# Recognition of a Subtilisin Inhibitor Domain by a Helical Minibinder

The target is a subtilisin inhibitor domain-containing protein from Actinophytocola.

Target sequence: MNLTRIGGALLAAALPFAVTGVASASTSTSLTLTLSSPDGVEEVVELECDPPGGSHPNAKSACVELHMAQGDFDKLADHQPSASCTMEYRPLTAEARGTWHGNPADWRHEFGNDCTLRAATGSVFRF

Starting binder: QDEVEKFFQKVKKFLKKKLEELKKNPSKKGLDTLKAFLYYVDQILDDSDEKDILEYFKNKKDREKFKKRYEKLKKELLKDLEEIKKKLKELEKQ

Predicted complex (target, then binder):
């Protein structure tokens, strides 16, 4: 079934997919992204990246930005333009659960308002 | 503002930052990682799937405009990456 796990070098004739290409099973990205507010409103999307897809309305740009951060949701902010946000308090909780390139992903962060959420996460939580 | 331009500027800023880091501290891993990212963006831009609802990826003119600008950036960056590859080979001989 997964021939590439069985001593990979023997199967080198199959290949790039056999050793690095089977990494396609281990490179899969399937994330459930959730935005929630204290009043109970909840938005949920599915995001896939290899190739981009799922129910996320901005899957291509979200996946590019997530690759820039190497799947580390805390590092998404490093790749966003500077923003000036008000001190308005309308909190949102962002969550990501699933798999990034075959590894477990489990992340949660509360933001004081929509501006700080967007400044920190770019297209990834733009749904 | 123009969302195509904003997104292009994010990608450009990222690539220039990673290139500068690689120039300061050359490594094969850093070189390979940056090349893999370039190919990932190539795959996304060649994908004609209409599932991304951002108008600039759906709009053929805007997508082609992005692709043209990206290809120019990629060509310039690959030249710099080849120079870094040569430096790494010289360091390995020492």
């Amino acid at each position: 079934m997964n021939l590439t796990r069985i001593g990979g070098a023997l199967l080198a004739a199959a290949l790039p997919f056999a050793v690095t290409g089977v990494a396609s099973a281990s490179t899969s990205t399937s994330l459930t992204l959730t935005l929630s507010s204290p009043d109970g409103v909840e938005e949920v999307v599915e995001l896939e990246c290899d190739p981009p897809g799922g129910s996320h309305p901005n899957a291509k740009s979200a996946c590019v930005e997530l690759h820039m951060a190497q799947g580390d949701f805390d590092k998404l902010a490093d790749h966003q333009p500077s923003a000036s946000c008000t001190m308005e308090y309308r909190p949102l909780t962002a969550e990501a659960r699933g798999t990034w390139h075959g590894n477990p992903a489990d992340w949660r962060h509360e933001f004081g308002n929509d501006c700080t959420l967007r400044a920190a996460t770019g297209s990834v939580f733009r749904f | 503002q123009d969302e195509v331009e904003k997104f292009f500027q994010k990608v450009k800023k990222f690539l220039k930052k990673k290139l500068e880091e690689l120039k300061k501290n050359p490594s094969k891993k850093g070189l390979d990682t940056l090349k893999a990212f370039l190919y990932y963006v190539d795959q996304i831009l060649d994908d004609s799937d209409e599932k991304d609802i951002l108008e600039y990826f759906k709009n053929k003119k805007d997508r082609e405009k992005f692709k043209k600008r990206y290809e120019k950036l990629k060509k310039e960056l690959l030249k710099d990456l080849e120079e870094i590859k040569k430096k790494l080979k010289e360091l390995e001989k020492q």

Every structure and every binding effect described here is computed, not measured, and experiments might show something different.

## The Second Helix and the Lys60 Patch

Were the starting binder to take on Ile44Val/Asp47Ser/Asp52Glu, the predicted result would be an improvement in binding. Residue 44 lies on the binder's second helix, 47 in the loop that follows, and 52 on the third helix. Ile44 rests against the target's Pro52 and Lys60; Val44 keeps both and also reaches Val64. Position 47 grazes Lys60 before and after. Asp52 only brushes the target's Pro57, whereas Glu52 forms a salt bridge with Lys60. That new pairing of opposite charges probably helps, though the three replacements are not separated. All three are carried forward.

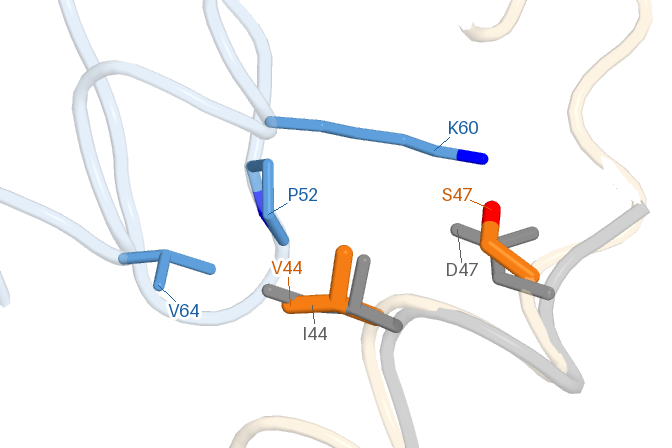
Ile44Val and Asp47Ser beside the target's Pro52, Lys60 and Val64, with the old side chains gray, the new ones orange and the target's residues blue. Only one of the repeated predictions is pictured each time, with dashes for its possible hydrogen bonds; a bond that most other predictions lack is treated as absent in the text.

The next step is Phe14Arg/Thr33Val/Tyr56Asn, and the predicted change in binding is a large decrease. Phe14, on the first helix, lies against the target's Met68 and His79. Tyr56, on the third, touches Ser61 and hydrogen-bonds to Ser123. Thr33, on the second, has no steady contact with the target. With the replacements in place, the model finds no reliable placement for the binder, so there are no new contacts to read. The loss of the aromatic ring at 14 may be a large part of the trouble, but the set cannot be divided. The best design so far stays as it was.

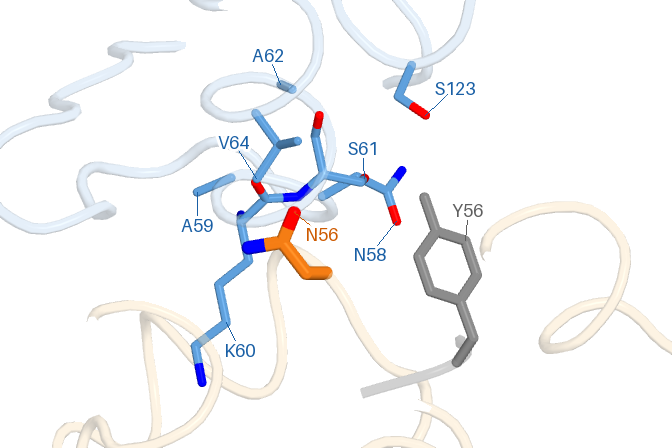
Tyr56Asn, laid onto the earlier pose, near the target's Ser61 and Ser123.

Once Glu3Gln/Val44Tyr/Leu54His is introduced, the predicted interaction between binder and target weakens severely. Glu3, near the start of the first helix, forms a salt bridge with the target's Arg126. Val44 sits among Pro52, Lys60 and Val64, and Leu54, on the third helix, lies against Pro57. Again the model offers no dependable pose. Glutamine is neutral and cannot replace the salt bridge, which may contribute; the larger Tyr44 and the polar His54 remain equally possible causes. None of the three is kept.

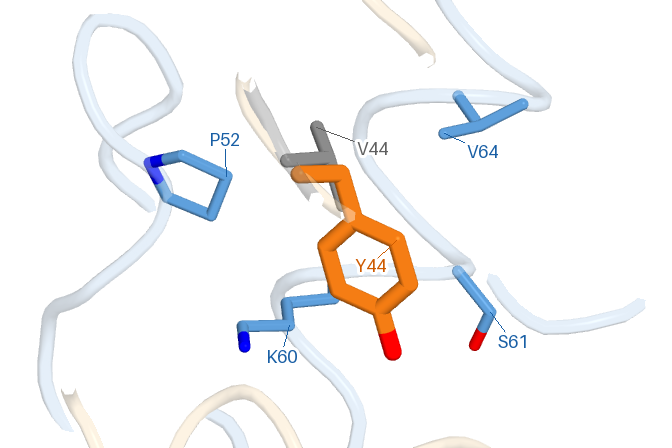
Val44Tyr, laid onto the earlier pose, near the target's Pro52, Lys60, Ser61 and Val64.

## Around Ser61 and Val64

With Tyr56Phe alone, binding is predicted to hold about steady against the best design so far. The phenylalanine still covers the target's Ser61 but, lacking a hydroxyl, gives up the hydrogen bond to Ser123. The pose shifts, and the binder's neighboring Phe57 loses its contact with Lys60. The likely inference is that the aromatic contact matters more here than the hydrogen bond. With no gain predicted, Tyr56 remains.

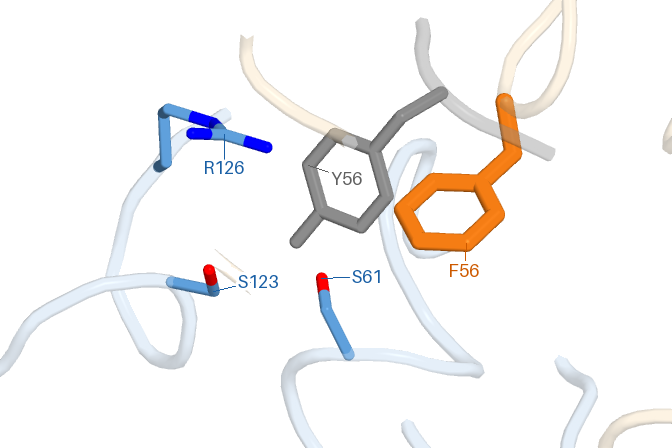
Tyr56Phe near the target's Ser61, Ser123 and Arg126.

Phe7Ala/Val44Leu/Phe57Leu leaves the binder's predicted hold on the target far looser than that of the best design so far. Phe7, on the first helix, lies against the target's Ser61, Val64 and Glu65; Val44 occupies its place by Pro52, Lys60 and Val64; Phe57, in a loop, touches Lys60. The altered binder has no trustworthy modelled pose. Alanine is much smaller than phenylalanine, so lost nonpolar surface at 7 is a plausible cause, but one that the companion replacements keep uncertain. The set is dropped.

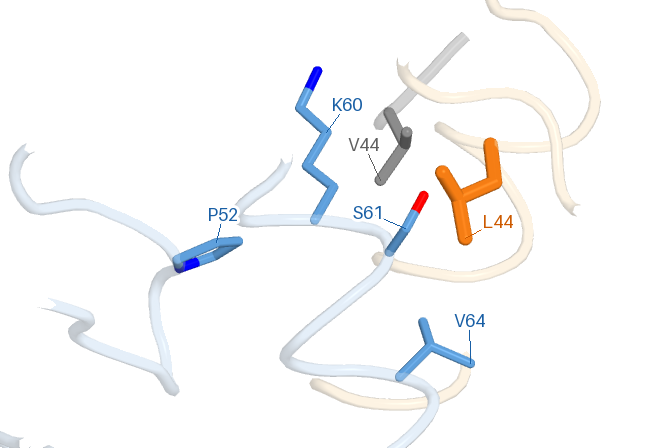
Val44Leu near the target's Pro52, Lys60, Ser61 and Val64.

## The Met68 Surface

Relative to the best design so far, Val11Ile/Glu52Met/Ile53Leu makes the binder a far poorer predicted binder of the target. Val11, on the first helix, touches the target's Met68. Glu52 holds its salt bridge with Lys60, while its neighbor Ile53 has no steady contact. No clear placement survives the change. Methionine carries no charge to pair with Lys60, which is one likely cost; what the other two replacements contribute is unknown. The earlier residues stay.

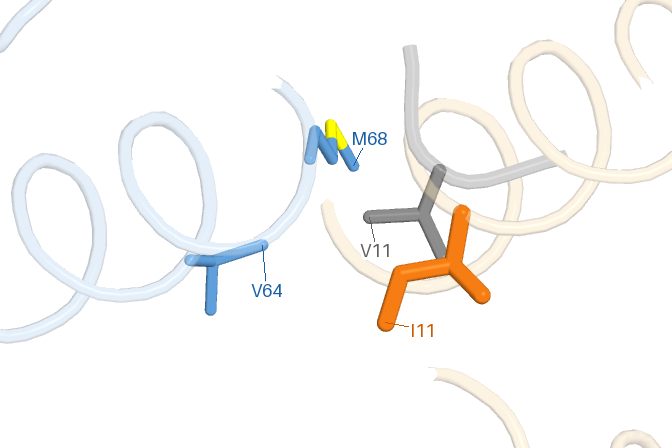
Val11Ile near the target's Val64 and Met68.

Were the binder to take on Phe14Ala/Phe37Leu/Glu55Lys, the predicted result would be a large loss of binding. Phe14 covers the target's Met68 and His79, and Phe37, on the second helix, covers Val64, His67 and Met68. Glu55, on the third helix, only grazes Asn58. The model cannot place this variant with confidence. Two aromatic rings disappear from one nonpolar area, probably at a cost, although the reversed charge at 55 may also matter. Nothing is carried forward.

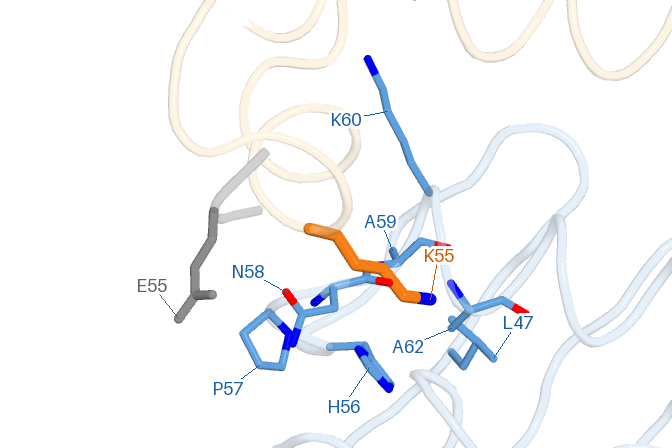
Glu55Lys, laid onto the earlier pose, near the target's Pro57, Asn58 and Lys60.

## From Arg126 to Pro57

For Glu3Ala/Glu55Ser/Tyr56Leu, the predicted change in binding is a large decrease. This time the pose can be read. Ala3 has no steady contact where Glu3 paired with the target's Arg126. Ser55 grazes Asn58 much as Glu55 did. Leu56 still covers Ser61 but loses the hydrogen bond to Ser123, and the binder's Phe57 comes away from Lys60. Those last two losses also accompany the well-tolerated Tyr56Phe, so the missing salt bridge at 3 is a stronger suspect, though not a proven one. The set is rejected.

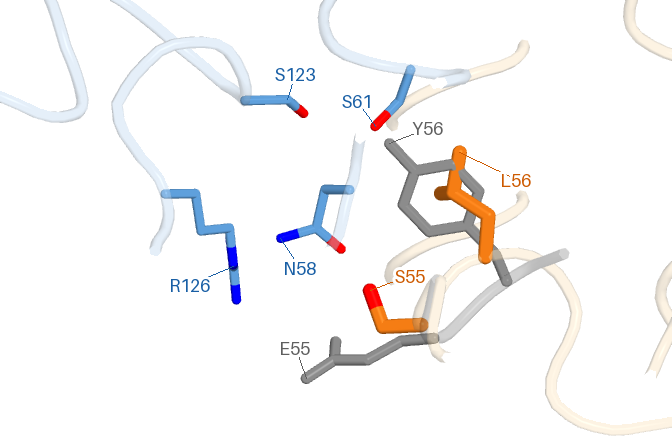
Tyr56Leu and Glu55Ser near the target's Asn58, Ser61, Ser123 and Arg126.

Once Glu3Asp/Val11Leu/Phe57Val is introduced, the predicted interaction persists nearly unaltered. Asp3 keeps the salt bridge with the target's Arg126, and Leu11 keeps the contact with Met68. Only Val57 loses something, the contact with Lys60. Aspartate carries the same charge as glutamate, which probably explains why it can stand in. As the set brings no predicted gain, the best design so far is unchanged.

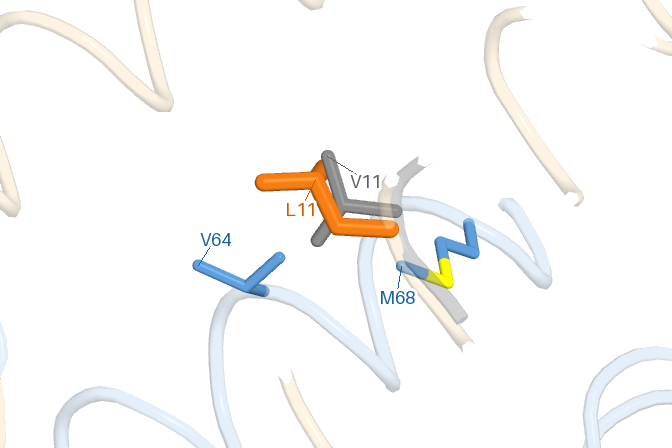
Val11Leu near the target's Val64 and Met68.

With Leu54Arg alone, binding is predicted to hold about steady against the best design so far. This position on the third helix faces the target's Pro57, and arginine still lies against it. The carbon-rich stretch of the arginine side chain can plausibly do the work of leucine here. Leu54 is nevertheless retained.

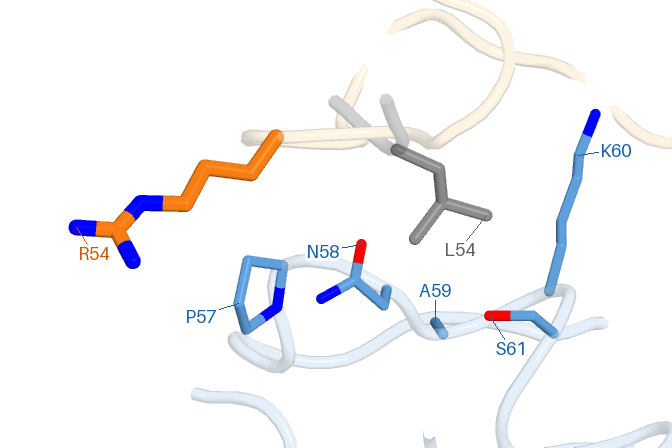
Leu54Arg near the target's Pro57, Asn58 and Ser61.

## Tyr40 and the Cys49 Backbone

Tyr40Phe, a single replacement on the second helix, leaves the binder's predicted hold on the target looser than that of the best design so far. Tyr40 hydrogen-bonds through its side chain to the backbone of the target's Cys49 and lies against Cys49, Cys63, Val64 and His67. Phe40 keeps the last three contacts but loses both interactions with Cys49; nearby, the binder's Val44 loses Pro52. The missing hydroxyl is the likely reason, since the ring itself remains. Tyr40 stays.

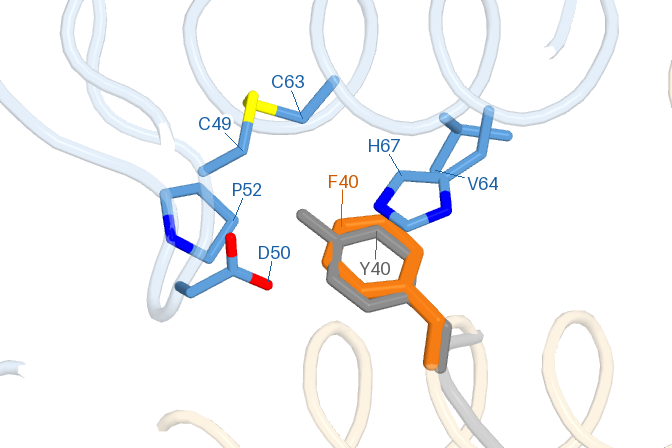
Tyr40Phe near the target's Cys49, Cys63, Val64 and His67.

Relative to the best design so far, Asp2Ser/Glu20Asp/Tyr40Phe makes the binder a far poorer predicted binder of the target. Asp2 and Glu20, both on the first helix, have no steady contact with the target, while Tyr40 has the role just described. Here the model gives no reliable pose. Losing the tyrosine hydroxyl probably contributes, but the contacts do not explain why the decline is steeper than with Tyr40Phe alone. The set is discarded.

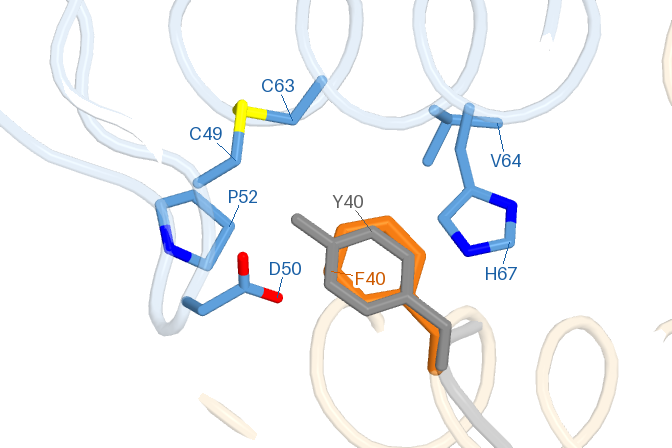
Tyr40Phe, in the set with Asp2Ser and Glu20Asp, near the target's Cys49, Cys63, Val64 and His67.

Were the binder to take on Phe7Trp/Tyr40Val/Leu54Gln, the predicted result would be a large loss of binding. Trp7 leaves the target's Ser61 and Glu65, keeps Val64 and meets Met68. Val40 touches Pro52, Cys63 and Val64 but has no hydroxyl for the bond to Cys49. Gln54 loses Pro57. The whole pose shifts: the binder's Glu3 parts from Arg126, and Lys10, on the first helix, from Glu65 and Gln80. In exchange, Lys18 hydrogen-bonds to Gln70 and Gln43 touches Lys60, but Glu55 comes close to the target's Glu65, which has the same charge. The lost salt bridges probably outweigh the new contacts. None of the set is kept.

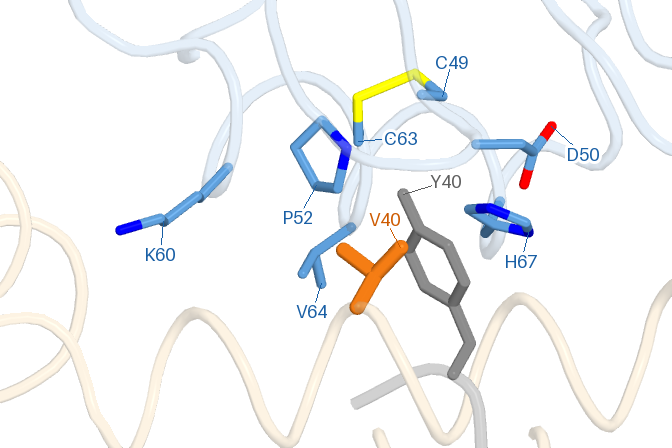
Tyr40Val near the target's Cys49, Pro52, Cys63 and Val64.

## The Third Helix near Asn58

For Phe14Met/Leu54Tyr/Glu55Trp, the predicted change in binding is a large decrease. Phe14 covers the target's Met68 and His79, Leu54 meets Pro57, and Glu55 grazes Asn58. The model settles on no dependable arrangement afterward. Methionine is nonpolar but not aromatic, so the lost ring at 14 is again a reasonable suspect, alongside the bulky newcomers at 54 and 55. The earlier residues remain.

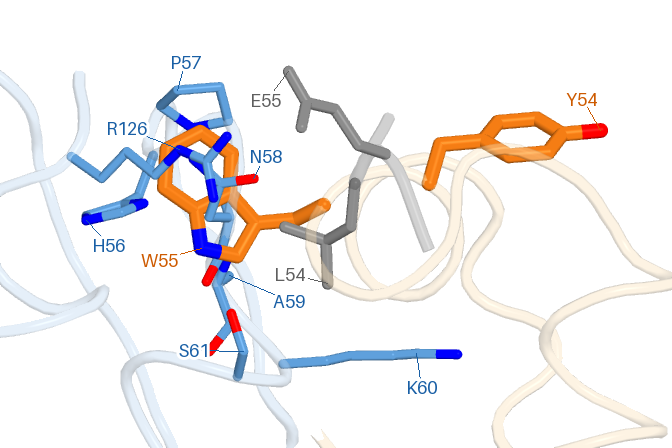
Glu55Trp and Leu54Tyr, laid onto the earlier pose, near the target's Pro57, Asn58 and Lys60.

Once Glu55Arg is introduced, by itself, the predicted interaction between binder and target weakens severely. Glu55 barely meets the target's Asn58, yet with arginine there the model loses its confident placement. The reversal of charge may be responsible, but so slight a contact does not explain so large an effect. Glu55 stays.

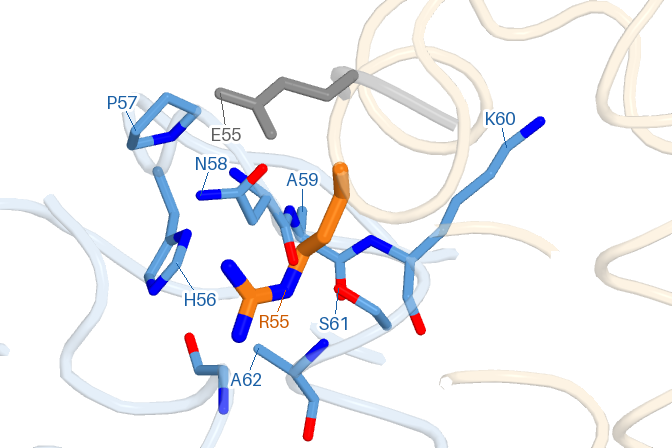
Glu55Arg, laid onto the earlier pose, near the target's Asn58 and Lys60.

## The Fourth Helix

With Leu81Met, binding is predicted to improve over the best design so far. Residue 81 has no steady contact with the target before or after. Elsewhere, the binder's Ser47 gains a hydrogen bond to Lys60 and Asp49 a salt bridge with it, while Tyr56 loses Ser61 and Phe57 loses Lys60. The added polar and charged interactions with Lys60 may account for the gain, but the contacts do not show how a change at 81 brings them about. Leu81Met is carried forward.

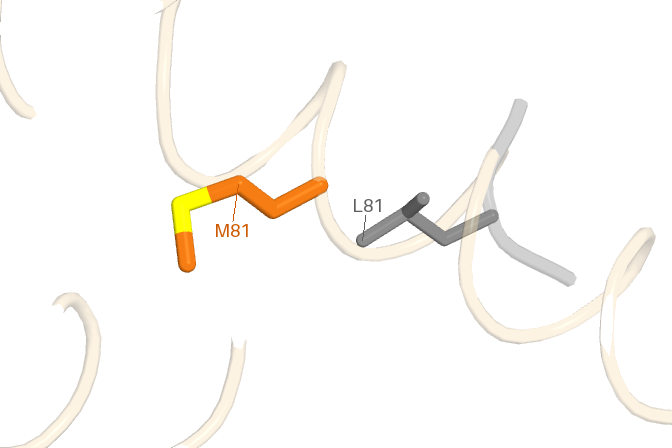
Leu81Met on the fourth helix, with the old binder laid onto the new pose and no target residue close enough to be drawn.

## The Assembled Complex

The best design overall joins Ile44Val/Asp47Ser/Asp52Glu with Leu81Met, and is predicted to bind better than the starting design.

Final binder: QDEVEKFFQKVKKFLKKKLEELKKNPSKKGLDTLKAFLYYVDQVLDSSDEKEILEYFKNKKDREKFKKRYEKLKKELLKDMEEIKKKLKELEKQ

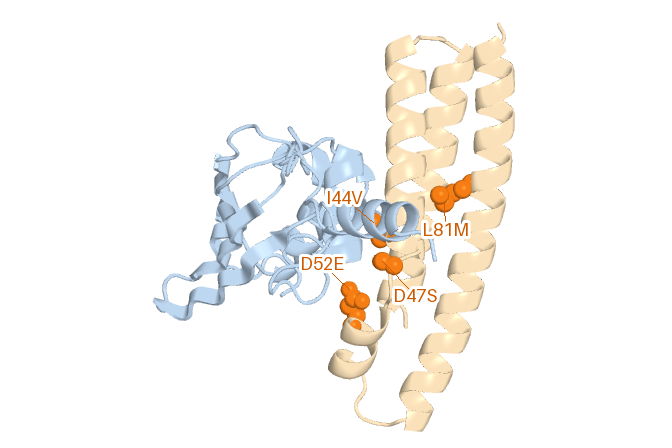
The whole final complex, with the target pale blue, the binder pale orange and the side chains that differ from the start shown as orange spheres.

## What This Target Wants from a Binder

The predictions favor a nonpolar, largely aromatic core set against charged contacts at the edges. Phe7, Phe14 and Phe37 cover the target's Ser61, Val64, His67, Met68 and His79. Every set that alters one of them is predicted to do far worse, although none was changed alone. Position 11 accepts valine or leucine against Met68.

Tyr40 has the clearest case: it needs both its ring and its hydroxyl, since phenylalanine alone is predicted to cost binding. At 56, by contrast, phenylalanine is tolerated.

Charge should complement the target. An acidic residue at 3 suits Arg126, and aspartate appears to serve as well as glutamate; Lys10 pairs with Glu65. Lys60 favors acidic or hydrogen-bonding neighbors, such as Glu52 in the first step and Ser47 and Asp49 in the final design, with a compact valine at 44 beside them.

The predictions advise against arginine at 55, and against neutral residues at 3, though the latter were tried only in company. Position 54 is more forgiving, at least of arginine. Position 81 is a reminder that a residue away from the interface can also matter, for reasons the contacts leave open.